Biochemist: A histidine met by three binder side chains marks this site on the target, a tetratricopeptide repeat protein from Myxococcaceae.

The target sequence is: MKPPPPRAPSYLQGLPFHLAPRTAASMSERERRVAAARAGDAQAALGAASMLFAGEEGPVDVPLATQLLRDAAERGSLEALLMLGGMLWSLDGHEHEGVRWLQEAAVLGAAEAVYVLGMASARGRGLPRDVALARQFLEHAERSGIAEARDELARLPSSG

The starting 64-residue minibinder, our first reference, is: MLSKKEKKEKERKEIKEKLKSAIKIKEIVREELKKTKSPEHREQLEAFEEKLERFIKRMRKALA

In silico complex, binder last:
């Protein structure tokens, strides 16, 4: 009859906790992406912001998501500009700031930003209502590959 | 894998595409400025045009 095995191998007993592989196993993906985003990783900022808005692996945290996106956008991330601009535009009381970020993205050639600016002009949200300007922006966005602009163009009034 | 020459050509092509888009958007904004009666709307459009103009100048220098 074989003796029972020891509870743990003797060479592992007493290993101090700080010497074990700890940080990668103890951090959630959301925590890793937030840390990387704060260190300047723009792709991590996009992923972290998505998780923070969705409440994945933690509570919803819109202020932190916004801060991470703003930091990445200020470092030149076009994707962060788009996400920040679109998100702020969709939040009541933040739509003017959203438009300013979308304008920066449009300057850099983001057709998606021109599409949202067209909707903003059509609806008077973050910009004064201006159907003629909306039509021009939406036509440009459609020509630039944003197929959704076609539906928005069809919804515009025929005058004014 | 792109060579140095191919990376430079891709970069220049991207700059040209961004420049074409910015010029078109500037044309749209300038045409609306001719029509607008609202001082506040005019100010917003002028600010946007100024951003576009600075970018266009920078991109033209990058292509020179």
């Amino acid at each position: 009859m074989k003796p029972p095995p020891p509870r743990a191998p003797s060479y592992l007993q007493g290993l101090p906790f700080h010497l074990a592989p700890r940080t990668a196993a103890s951090m959630s993906e959301r925590e890793r992406r937030v840390a990387a985003a704060r260190a300047g990783d723009a792709q991590a900022a996009l992923g972290a912001a998505s998780m923070l808005f969705a409440g994945e692996e933690g509570p919803v945290d819109v202020p932190l998501a916004t801060q991470l996106l703003r930091d990445a956008a200020e470092r030149g991330s076009l994707e962060a500009l788009l996400m920040l601009g679109g998100m702020l535009w969709s939040l009541d009381g933040h739509e003017h700031e959203g438009v300013r970020w979308l304008q920066e993205a449009a300057v850099l050639g983001a057709a998606e930003a021109v599409y949202v600016l067209g909707m903003a002009s059509a609806r008077g949200r973050g910009l004064p209502r201006d159907v003629a300007l909306a039509r021009q922006f939406l036509e440009h966005a459609e020509r630039s590959g944003i197929a959704e602009a076609r539906d928005e163009l069809a919804r515009l009034p025929s005058s004014g | 894998m792109l060579s140095k020459k191919e990376k430079k050509e891709k970069e220049r092509k991207e700059i040209k595409e961004k420049l074409k888009s910015a010029i078109k958007i500037k044309e749209i904004v300038r045409e609306e400025l001719k029509k607008t009666k609202s001082p506040e709307h005019r100010e917003q459009l002028e600010a946007f045009e100024e951003k576009l103009e600075r970018f266009i100048k920078r991109m033209r220098k990058a292509l020179a």

Structural biologist: That is the target's His140, contacted by binder Ser21, Lys24 and Ile25. The structures are computed rather than measured, so every binding effect is a prediction too.

Biochemist: Phe55, on the binder's second helix, rests against target Val107 and Leu108. Does F55L leave predicted affinity intact?

Structural biologist: No, predicted affinity drops sharply, and no reliable bound pose emerges. Leucine is probably too small to cover that hydrophobic patch.

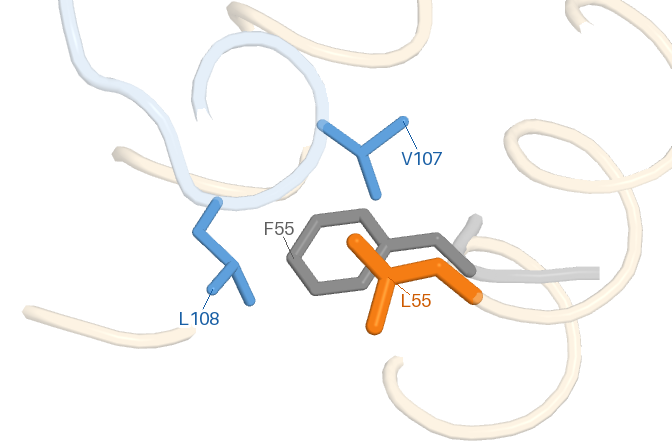
F55L is shown with the old side chain gray, the new one orange, and target Val107 and Leu108 blue. The close-ups each come from a single predicted structure, whose polar contacts are dashed; the text counts only contacts that most of the models share.

Biochemist: The binder's N-terminal Met1 makes no lasting contact. Is the M1D mutant predicted to bind better or worse than the reference?

Structural biologist: Neither; the prediction is about the same. Aspartate finds no partner either.

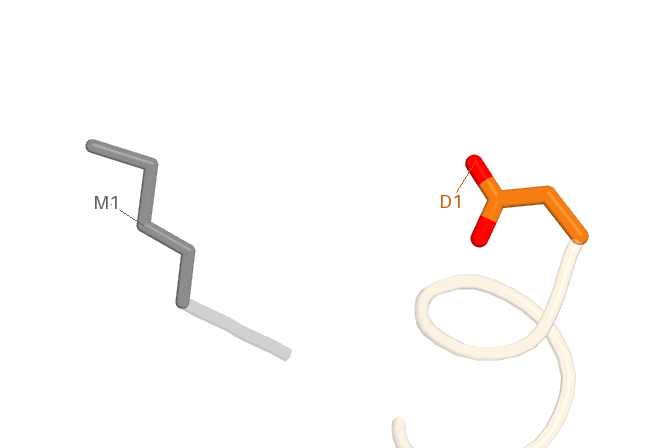
M1D is shown with the old binder overlaid on the new pose and no target residue nearby.

Biochemist: Glu32, on the binder's first helix, touches target Leu133 and the similarly charged Asp130. Tell me whether E32L gains or loses computed affinity.

Structural biologist: It loses much of its predicted affinity, and its placement becomes uncertain. Removing a like charge might seem helpful, so the contacts don't explain this.

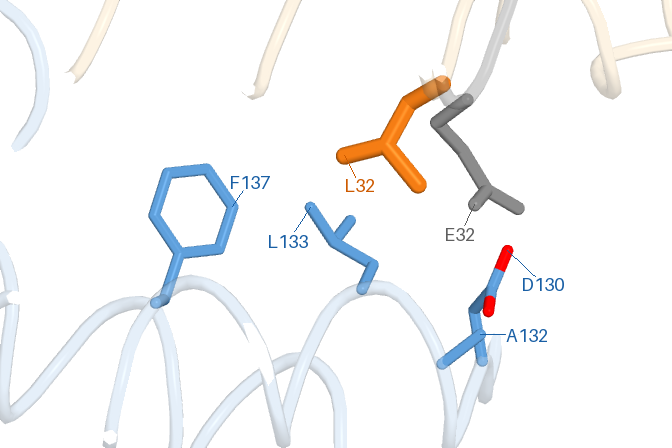
E32L is shown with target Asp130, Ala132, Leu133 and Phe137.

Biochemist: Binder Lys24 meets target His140 near Arg143, Ile28 lies against Gln136 and Phe137, and Leu45 grazes Leu133. Does K24Q/I28N/L45V preserve modelled affinity?

Structural biologist: No, computed affinity falls steeply, with no dependable pose. Polar asparagine may suit Phe137 poorly, but no substitution can be blamed alone.

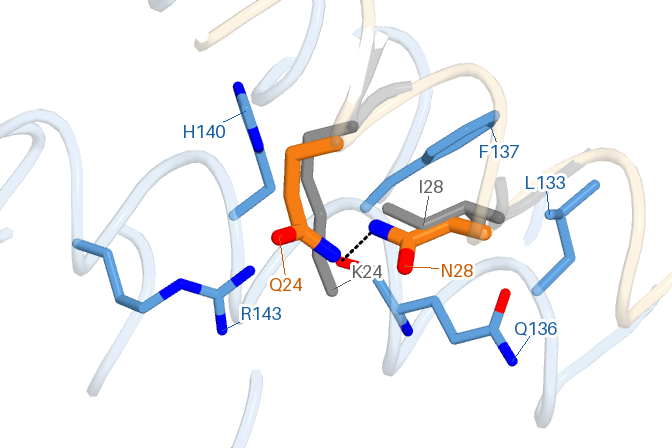
I28N and K24Q are shown with target Gln136, Phe137, His140 and Arg143.

Biochemist: Would K24L/H41F/L52V be expected to bind better or worse? Besides Lys24, it replaces binder His41, which touches target Pro128 and hydrogen-bonds to Asp130, and Leu52, which contacts target Val107.

Structural biologist: Far worse than the reference, as modelled. Leu24 keeps His140, but Phe41 retains only Pro128, Val52 hardly reaches Val107, and binder Glu32 leaves Asp130. Both polar and hydrophobic losses could contribute.

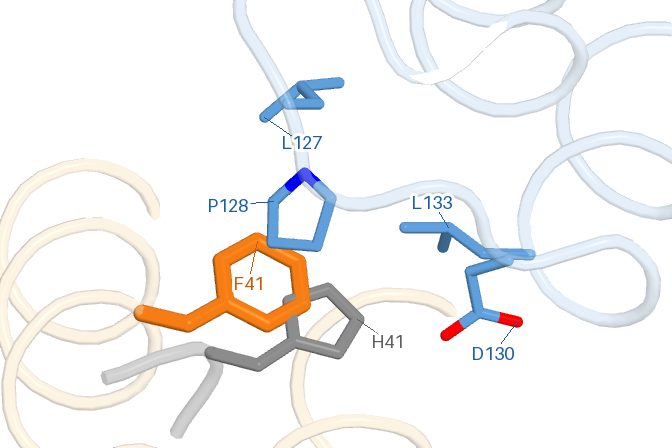
H41F is shown with target Leu127, Pro128, Asp130 and Leu133.

Biochemist: Tell me whether H41E, replacing that same second-helix histidine beside Pro128 and Asp130, gains or loses modelled affinity.

Structural biologist: It gains predicted affinity and becomes the reference. Glu41 touches both residues, despite sharing Asp130's charge. Binder Lys37 now forms a salt bridge with Asp130, while Glu32 trades its packing there for target Ala132. The new bridge may outweigh the repulsion.

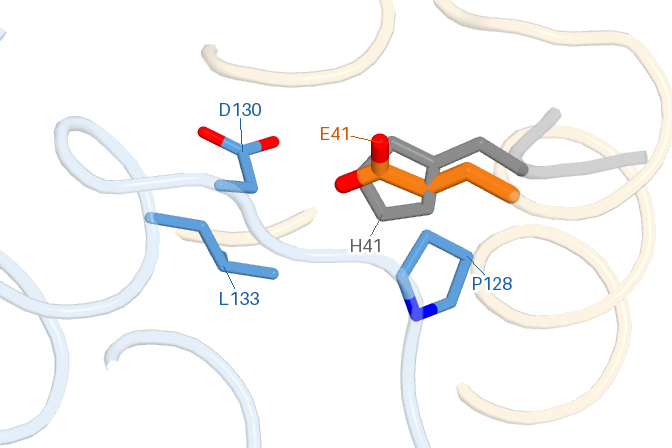
H41E is shown with target Pro128, Asp130 and Leu133.

Biochemist: Lys57, on the binder's second helix, has no steady target partner. Does K57A leave computed affinity intact?

Structural biologist: Yes, predicted affinity is intact, and alanine is equally uninvolved. The reference stands.

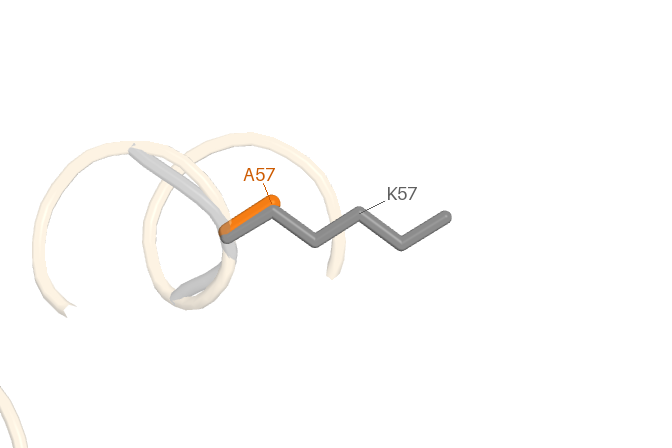
K57A is shown with no target residue nearby.

Biochemist: Binder Lys37 pairs with Asp130 from the loop, Gln44 brushes target His96, Gln103 and Gly126 through Pro128, and Phe55 covers Val107 and Leu108. Is K37R/Q44Y/F55M predicted to bind better or worse?

Structural biologist: Much worse, by prediction. Arg37 keeps the bridge, Tyr44 meets target Leu127, and Met55 keeps both partners, though Glu32 loses Ala132. These contacts offer no clear explanation; losing the ring at 55 may matter, as with F55L.

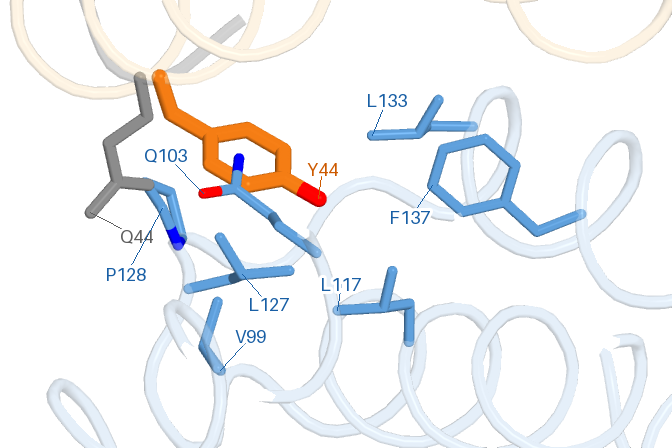
Q44Y is shown with target Gln103, Leu117, Leu127 and Pro128.

Biochemist: Binder Glu32 now lies against Ala132 and Leu133, still near Asp130. Tell me whether E32L gains or loses computed affinity on this reference.

Structural biologist: It loses heavily in the prediction. The pose shifts: Leu32 meets Leu133 and Phe137, binder Ile28 and Glu31 reach Leu133, and Lys24 hydrogen-bonds to Gln136. However, binder Val29 leaves Phe137 and the Lys37 bridge breaks. Glutamate may help keep the helix in register.

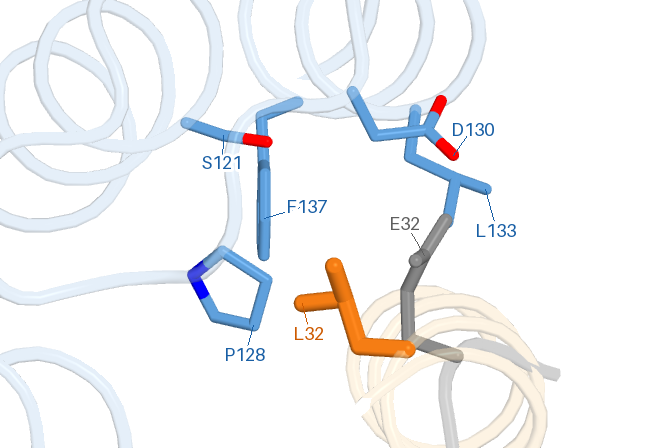
E32L is shown with target Asp130, Leu133 and Phe137, the old binder overlaid on the new pose.

Biochemist: Lys51, on the binder's second helix, forms a salt bridge with target Glu104. Does K51M leave predicted affinity intact?

Structural biologist: No, modelled affinity drops greatly. Methionine touches target Gln103, Glu104 and Val107, but packing apparently cannot replace the charge pair.

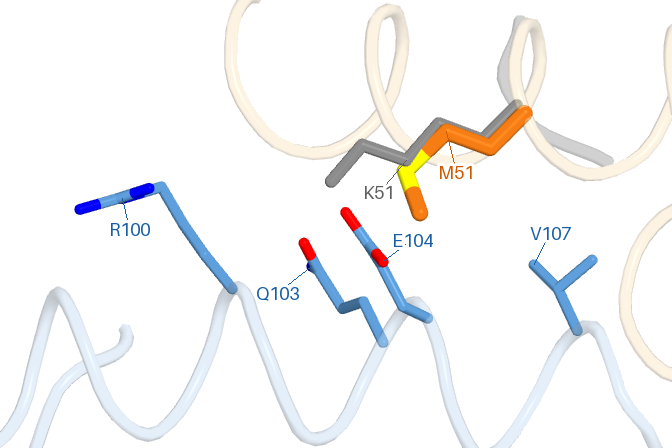
K51M is shown with target Arg100, Gln103, Glu104 and Val107.

Biochemist: Would E32I/Q44M/F48L be expected to bind better or worse? Alongside Glu32 and the lightly engaged Gln44, it changes binder Phe48, nestled among target Gln103, Val107, Leu117 and Phe137.

Structural biologist: Far worse is the prediction, with no trustworthy pose. Leucine may underfill the ring's space, but replacing Glu32 is already costly alone, so the cause is unresolved.

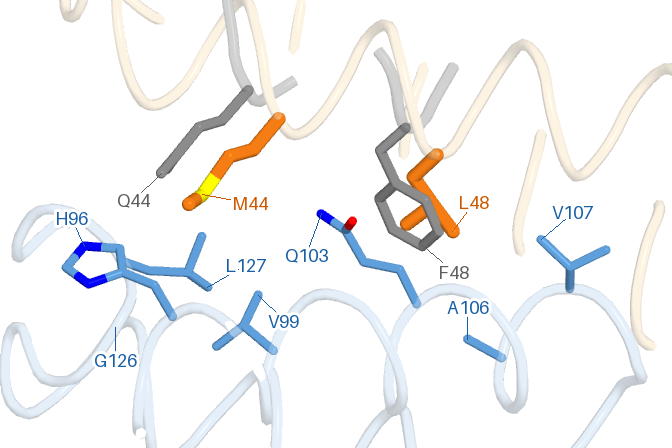
F48L and Q44M are shown with target His96, Gln103, Val107 and Leu127.

Biochemist: Binder Met59, late in the second helix, lacks a stable contact. Tell me whether M59Q gains or loses predicted affinity.

Structural biologist: Neither; computed affinity is unchanged. Glutamine also stays out of the interface.

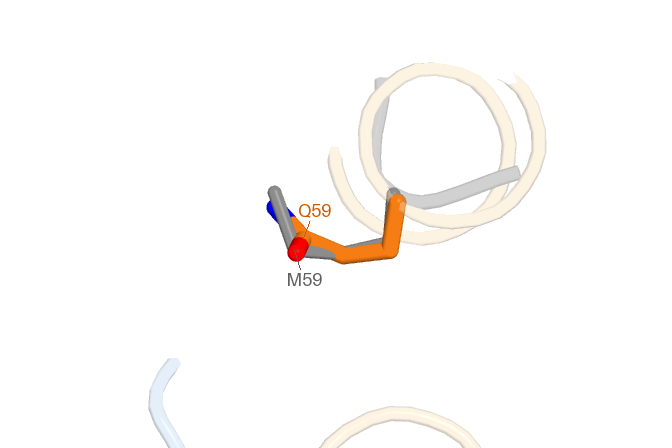
M59Q is shown with no target residue nearby.

Biochemist: Does K51L, replacing the binder lysine paired with Glu104, preserve modelled affinity?

Structural biologist: No, expected affinity plunges. Leucine only skims Glu104 and Val107. Two neutral replacements now suggest that the positive charge matters.

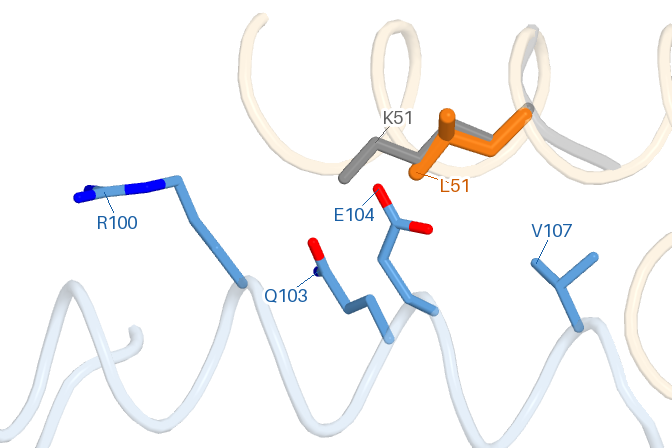
K51L is shown with target Arg100, Gln103, Glu104 and Val107.

Biochemist: Ser3, in the binder's opening loop, has no regular target contact. Would S3G be expected to bind better or worse?

Structural biologist: Neither; predicted binding is similar, and glycine adds no contact.

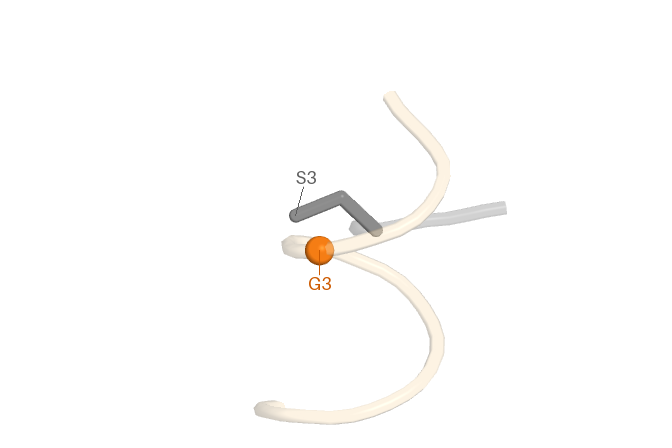
S3G is shown with no target residue nearby.

Biochemist: Binder Glu31, in the first helix, and Ser38, in the connecting loop, lack steady contacts, while Gln44 only brushes the target. Tell me whether E31D/S38D/Q44I gains or loses computed affinity.

Structural biologist: It gains predicted affinity and becomes the reference. Asp31 stays unengaged, Asp38 meets Pro128, and Ile44 settles against Leu127. Binder Glu40 hydrogen-bonds to target His96, Glu32 returns from Ala132 to Asp130, and the Lys37 bridge disappears. A closer fit to the target's loop may be responsible, though no substitution is isolated.

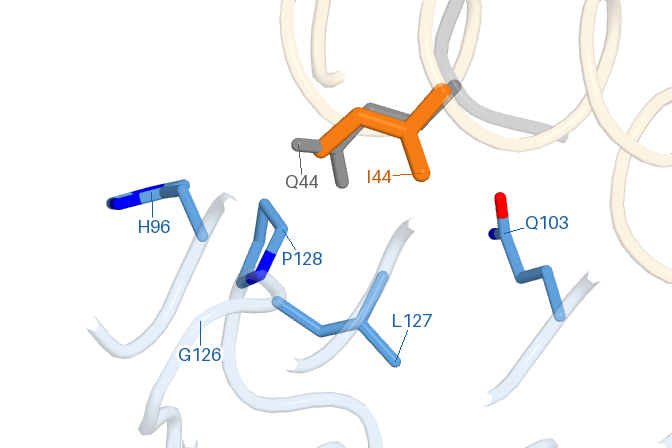
Q44I is shown with target His96, Gln103, Gly126, Leu127 and Pro128.

Biochemist: Binder Lys20, in the first helix, has no steady partner, Glu32 touches Asp130 and Leu133, and Lys51 pairs with Glu104. Does K20A/E32T/K51M leave modelled affinity intact?

Structural biologist: No, predicted affinity falls a long way. Ala20 makes no lasting contact, Thr32 keeps only Leu133, and Met51 meets Gln103 and Val107. Given the earlier K51M mutant, losing the bridge could be enough.

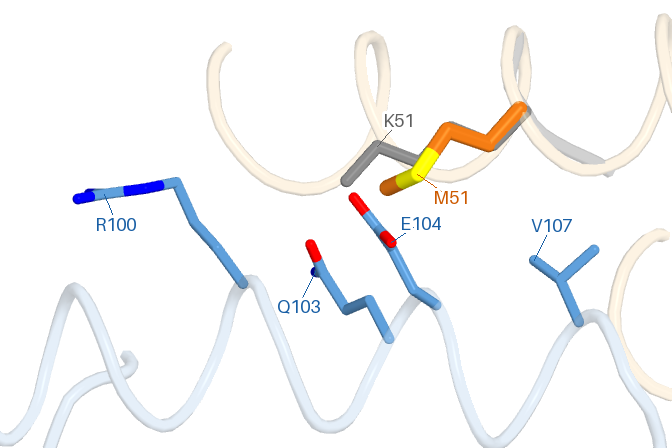
K51M is shown with target Arg100, Gln103, Glu104 and Val107.

Biochemist: Ile25, on the binder's first helix, contacts target Val114 and His140. Is I25L predicted to bind better or worse?

Structural biologist: Neither; modelled binding is about the same, so isoleucine stays. Leucine additionally reaches target Ala106 and Phe137, while Glu32 stops packing against Asp130. Either hydrophobic side chain seems adequate.

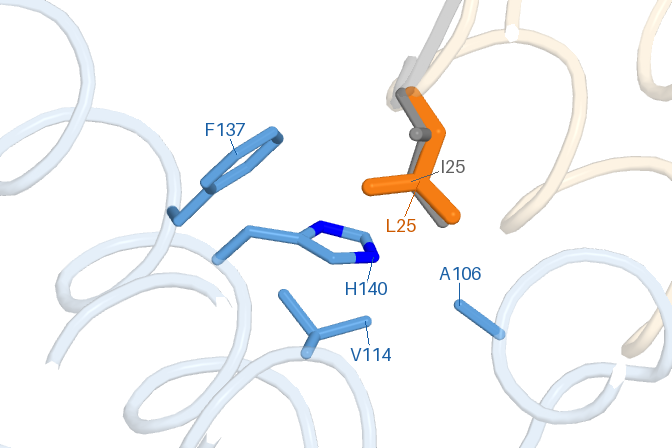
I25L is shown with target Ala106, Val114, Phe137 and His140.

Biochemist: Arg58, on the binder's second helix, has no persistent contact. Tell me whether R58E gains or loses computed affinity.

Structural biologist: Neither; predicted affinity is essentially unchanged, probably because the reversed charge has no target partner either.

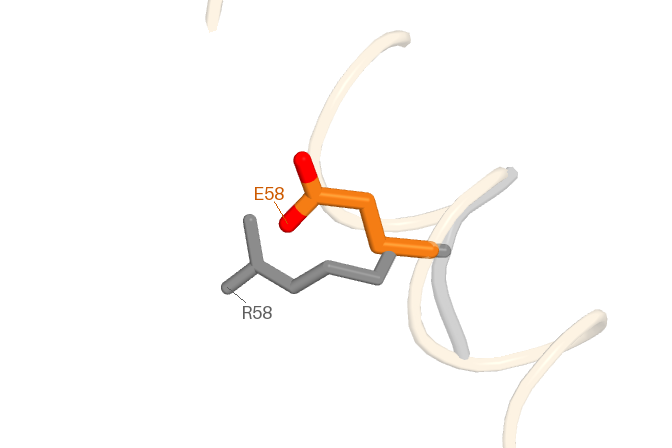
R58E is shown with no target residue nearby.

Biochemist: Which design is best overall?

Structural biologist: The E31D/S38D/H41E/Q44I mutant, which has a confidently modelled interface and is predicted to bind far better than the start.

Its sequence is: MLSKKEKKEKERKEIKEKLKSAIKIKEIVRDELKKTKDPEEREILEAFEEKLERFIKRMRKALA

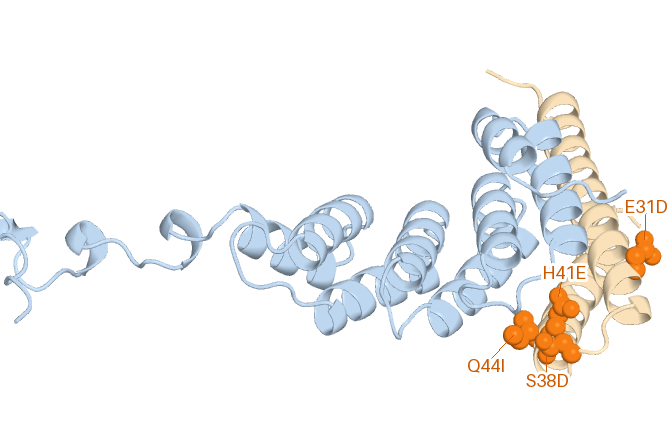
The final complex is shown with the target pale blue, the binder pale orange, and side chains differing from the start as orange spheres.

Biochemist: What does this target want from a binder?

Structural biologist: The predictions favor a hydrophobic face with polar edges. On the binder's first helix, aliphatic residues at 25, 28 and 29 cover the target's Val114, Phe137 and His140 region, with Ser21 hydrogen-bonding to the histidine. On the second, Phe48, Leu52 and Phe55 surround target Val107. Single substitutions most directly support phenylalanine at 55, a positive charge at 51 facing Glu104, and glutamates at 32 and 41, despite nearby Asp130. Binder Asp38 and Ile44, against the target's loop, are favored only as part of a group.

The predictions argue against shrinking the hydrophobic anchors, neutralizing Lys51 or making Glu32 hydrophobic, and they show little effect from the changes at binder positions 1, 3 and 57 to 59.